# Editing a minibinder against aspartate carbamoyltransferase

The target was the catalytic subunit of aspartate carbamoyltransferase from Xanthomonas oryzae pv. oryzae.

Target sequence: MTTMQLDSDGRLRHLLTLEGVPRTTLLQLLDRAGQIRDAAVGRVGKRSVLAGTAVCTLFFEPSTRTRSSFHLAAQRLGADVLNFDASTSSTRKGETARDTLKNLEAMGVRGFVVRHPDDGAVKALAAAAGEGTALINAGDGRSAHPTQGLLDMLTLRQAKGTDFSKLKVVIVGDVKHSRVARSDLHALRTLGAGEIRVCGPASLLPDDGILEGCVVGQDFDAMLEGADALMMLRLQRERMEEGLVPSLEQYHTEYGLTRERLARAGHDAAVLHPGPINRGVEITDEVADGAQSCVLRQVANGVAVRMAVLETLLG

Starting binder: NRERIRREIRRAVRRHFRLDREERRVEDRMERNGASRRDREELRRIRRELERLLREIIRLFQEWWRAR

Nothing here was measured; every structure and outcome is a prediction.

## The target's strand from D80 to F84

The first mutant changed the binder's F to Y at position 17, E to D at 31 and I to M at 58. There was reason to expect much weaker binding. On the binder's first helix, F17 had nestled against the target's A54, D80, V81, L82 and V109, while I58, on the second helix, met the target's F84. E31 had no lasting partner. The mutant could not be placed reliably. An added hydroxyl may suit that largely nonpolar patch poorly, but no edit was tested alone.

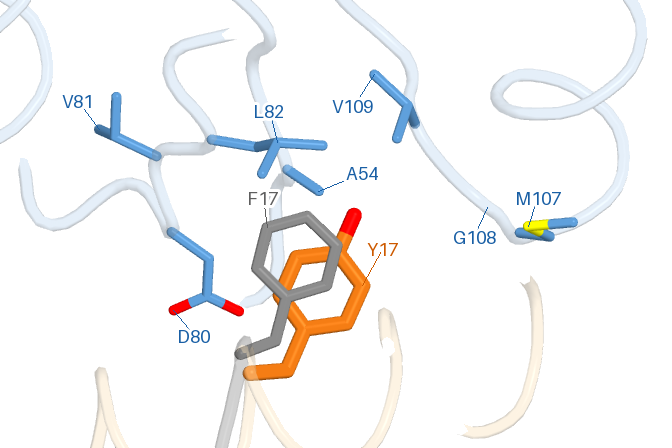
F to Y at 17, overlaid on the earlier pose, with the old side chain gray, the new one orange and target residues including A54, L82 and V109 blue. Only one of the repeated predictions is pictured each time, with dashes for its possible hydrogen bonds; only those that persist from model to model count as bonds in the text.

With E to L at position 31, L to E at 54 and F to A at 61, the binder was predicted to grip far worse, and its placement was again uncertain. L54 had only grazed the target, but F61 had lain against the target's F84, T100, N103 and L104. Removing so well embedded a ring was the likeliest cause.

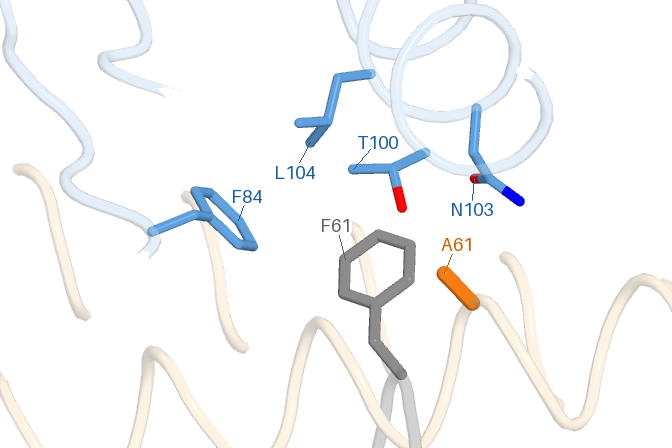
F to A at 61, with the target's F84, T100, N103 and L104.

The mutant with only L to E at position 54 was computed to bind more tightly and became the running best. Where leucine had brushed the target's L82 and N83, glutamate rested against N83 and hydrogen-bonded to its side chain and backbone. This spot apparently offered polar partners that leucine could not use. The result also suggested that this edit had not caused the preceding loss.

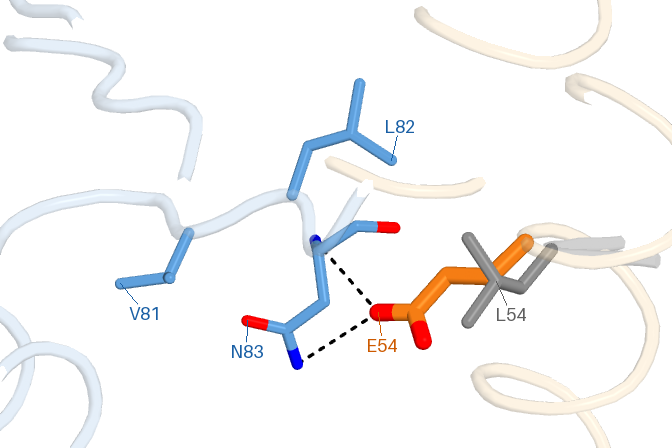
L to E at 54, with the target's V81, L82 and N83.

Next came D to S at position 20, I to V at 58 and R to Q at 68. Stronger binding was expected, and this mutant became the running best. The binder's D20 had sat beside the target's D80, acid against acid. Serine kept the contact without the repulsion, though it dropped a hydrogen bond to the target's V81 backbone. V58 still met the target's F84. At the binder's tail, Q68 gave up both a salt bridge to the target's E95 and an unfavorable approach to its R92. Relief of like charges was a plausible, unproven explanation.

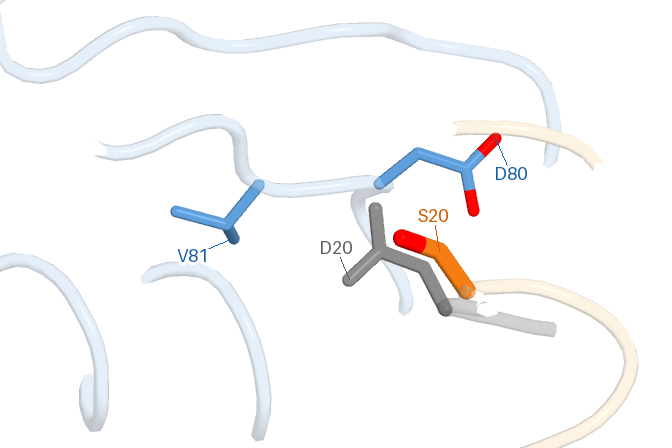
D to S at 20, with the target's D80 and V81.

## The flanks of the interface

With R to A at position 24, E to D at 27 and W to D at 65, the modelled grip was far worse. The binder's R24 had formed a salt bridge with the target's D80 and hydrogen bonds to the G78 and A79 backbone, which alanine could not do. D27 paired with the target's K46 instead of R47 and Q75. W65 had covered the target's F84 and T96 and hydrogen-bonded to T100, whereas aspartate only skimmed T91 and T96. Losing either large side chain could have been costly.

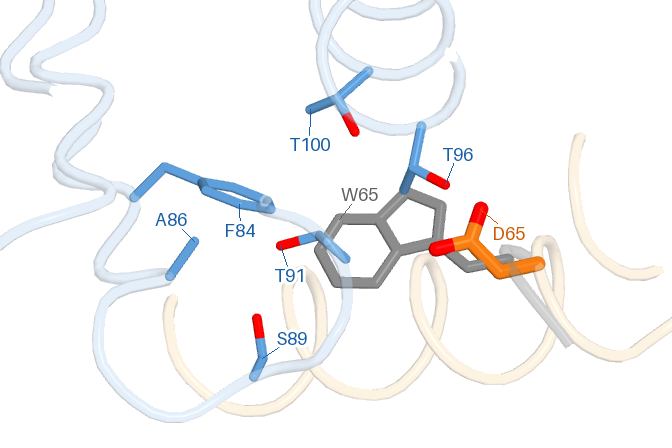
W to D at 65, with target residues including F84, T91, T96 and T100.

The mutant with R to Q at position 14, R to E at 32 and Q to E at 62 was predicted to be on par with the running best, which stayed in place. Positions 14 and 32 had no regular target partner before or after. E62 gained a hydrogen bond to the target's S89, with no evident net benefit.

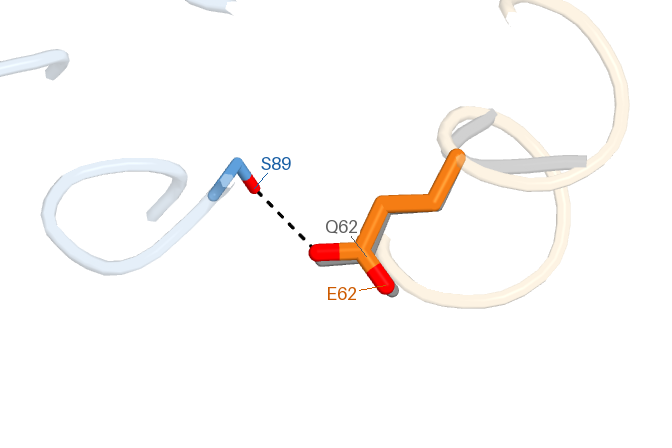
Q to E at 62, with the target's S89.

Changing R to L at position 6 was expected to make binding neither stronger nor weaker, and was not kept. Arginine's hydrogen bond to the target's N103 gave way to glancing contact with N103 and M107, while the binder's W64 settled against the target's D99 and N103. Either the bond was worth little or the new packing offset it.

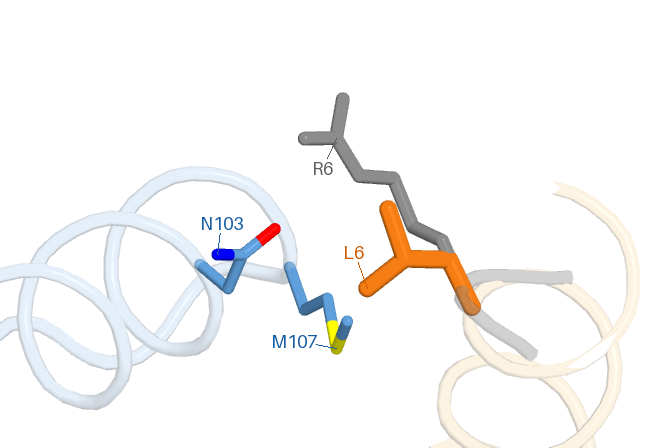
R to L at 6, with the target's N103 and M107.

## Around the target's L82, F84 and Q75

With H to M at position 16, E to D at 31 and I to V at 57, the predicted grip was much poorer. M16 reached beyond the target's L82 to F84, D31 formed a salt bridge with the target's R47, and V57 still touched F84. Elsewhere, however, the binder's F61 lost the target's F84, F17 lost V109, and E54 lost its bond to the N83 backbone. Reshaping the side chains around F84 may have unsettled their neighbors.

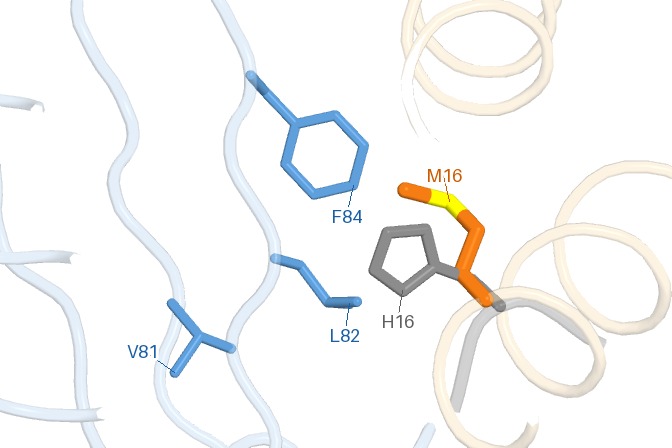
H to M at 16, with the target's V81, L82 and F84.

The mutant with H to D at position 16, R to I at 24 and E to L at 31 was computed to be looser than the running best. I24 lay against the target's R47, Q75 and G78, but could not replace arginine's salt bridge and backbone bonds. D16 put a charge against the target's nonpolar L82, and L31 hardly reached the target. Either of the first two edits could explain the decline.

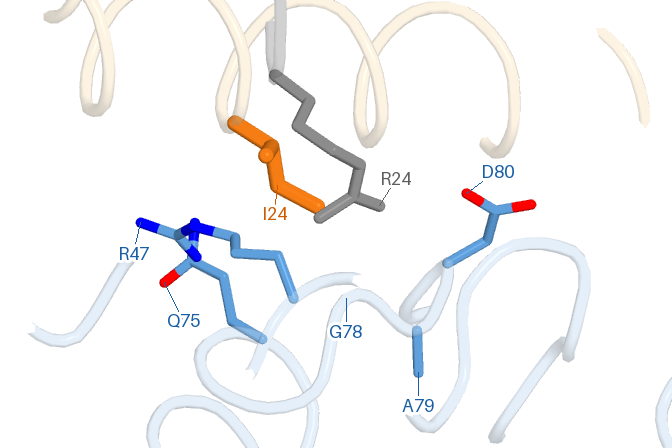
R to I at 24, with the target's R47, Q75, G78, A79 and D80.

Changing I to F at position 9, E to L at 54 and Q to E at 62 gave reason to expect far weaker binding. No dependable pose emerged. Leucine could not make glutamate's bonds to the target's N83, but the starting binder had docked with L54, and E62 had been tolerated earlier. Suspicion therefore also fell on F9, perhaps too bulky where isoleucine had met the target's M107.

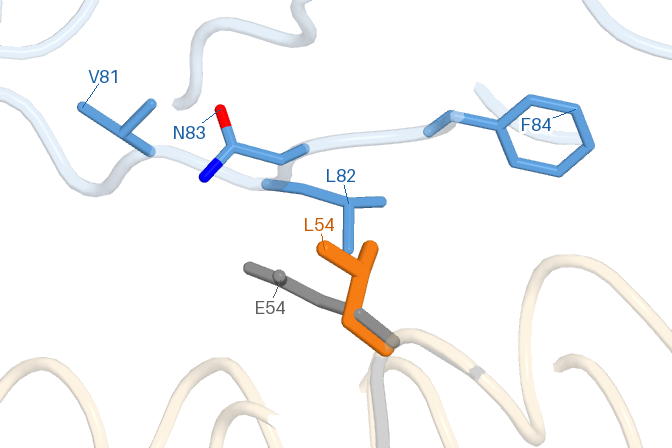
E to L at 54, overlaid on the earlier pose, with the target's V81, L82, N83 and F84.

With R to K at position 21, E to Q at 23 and E to Q at 31, the modelled grip was about the same, so the running best stood. K21 preserved the salt bridge to the target's D80, suggesting that either positive side chain would serve. Positions 23 and 31 stayed at the fringe, near the target's Q75 and R47 respectively.

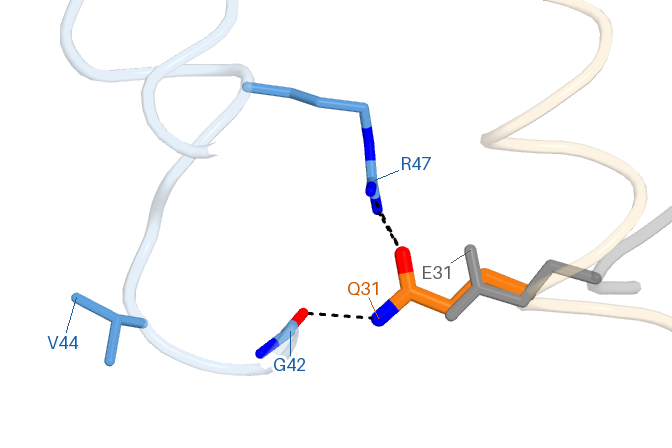
E to Q at 31, with the target's G42, V44 and R47.

The mutant with only I to E at position 57 was predicted to be far looser than the running best. Isoleucine had leaned on the target's F84, and with glutamate the binder found no convincing placement. Burying a charge against that ring was probably too costly. The same residue had helped at position 54, about a helical turn away, where it had hydrogen-bond partners.

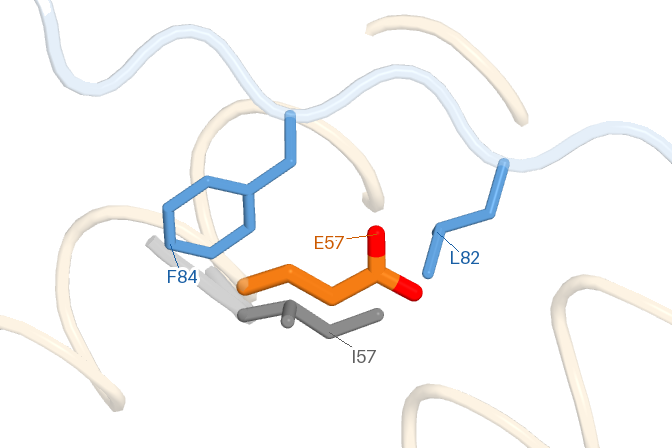
I to E at 57, with the target's L82 and F84.

Changing H to V at position 16, E to V at 27 and E to D at 51 was expected to strengthen binding, and this mutant became the running best. V16 kept the contact with the target's L82, where a compact nonpolar residue may fit better than methionine or aspartate. V27 surrendered bonds to the target's R47 and Q75, and position 51 remained without a partner. The binder's S20 and E23 gained hydrogen bonds to the target's V81 backbone and H71 respectively, while F17 and W65 lost some packing. These mixed changes did not clearly explain the gain.

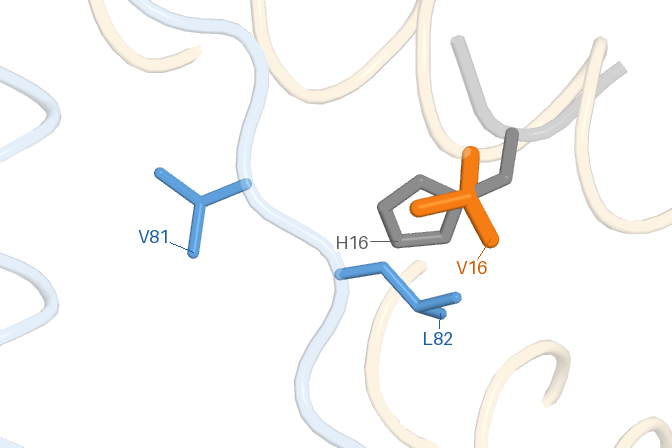
H to V at 16, with the target's V81 and L82.

With R to M at position 10, R to K at 24 and F to I at 61, the predicted grip was far worse, and no trustworthy pose remained. The binder's R10 had lain along the target's M107. Lysine kept the charge at 24 but lacked arginine's broad hydrogen-bonding head, and isoleucine lacked the ring that had met the target's F84 and L104. Any of these edits could have contributed.

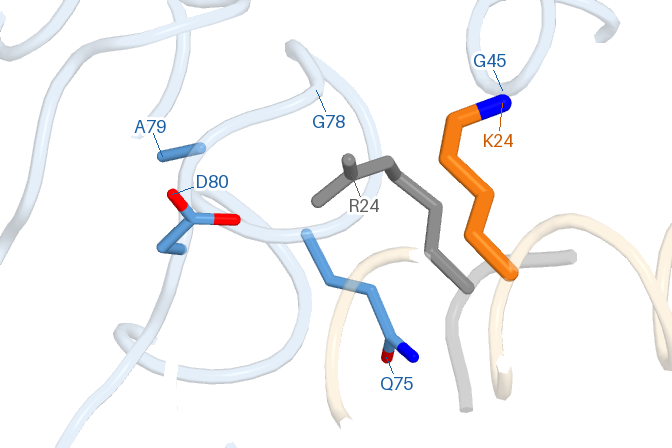
R to K at 24, with target residues including Q75, G78, A79 and D80.

## What the target favors

The best design carried V16, S20, V27, D51, E54, V58 and Q68. Its interface was modelled with confidence, and it was predicted to bind far better than the starting binder.

Final binder: NRERIRREIRRAVRRVFRLSREERRVVDRMERNGASRRDREELRRIRRELDRLEREIVRLFQEWWRAQ

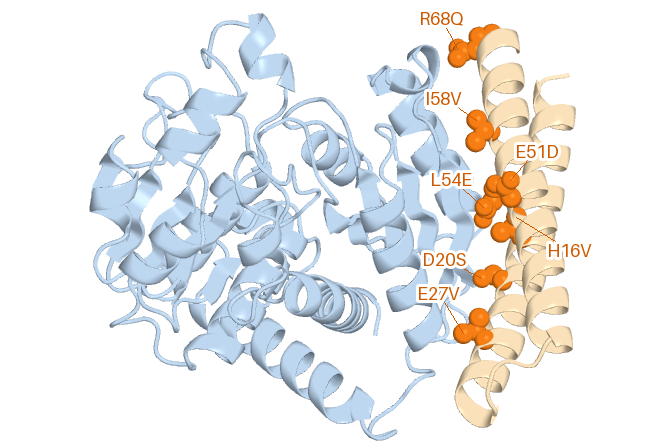
The final complex, with the target pale blue, the binder pale orange and side chains that differ from the start as orange spheres.

The predictions favored a nonpolar core: the binder's I57, V58 and F61 on the target's F84, V16 on L82, F17 on A54, and I9 and V13 on M107, with W64 and W65 along the target's helix around T96 and D99. Around that core they favored matched polar groups: glutamate at binder position 54 for the target's N83 and, facing the target's D80, a small neutral residue at 20, a positive one at 21 and arginine at 24. Binder positions 6, 14, 32 and 62 tolerated the changes tried.

The clearest thing to avoid was an acid at binder position 57. Every mutant that replaced F61 or R24 also fared worse, as did the single attempts at I9, F17 and W65, though always alongside other edits. Of the gains, only that from glutamate at 54 was isolated.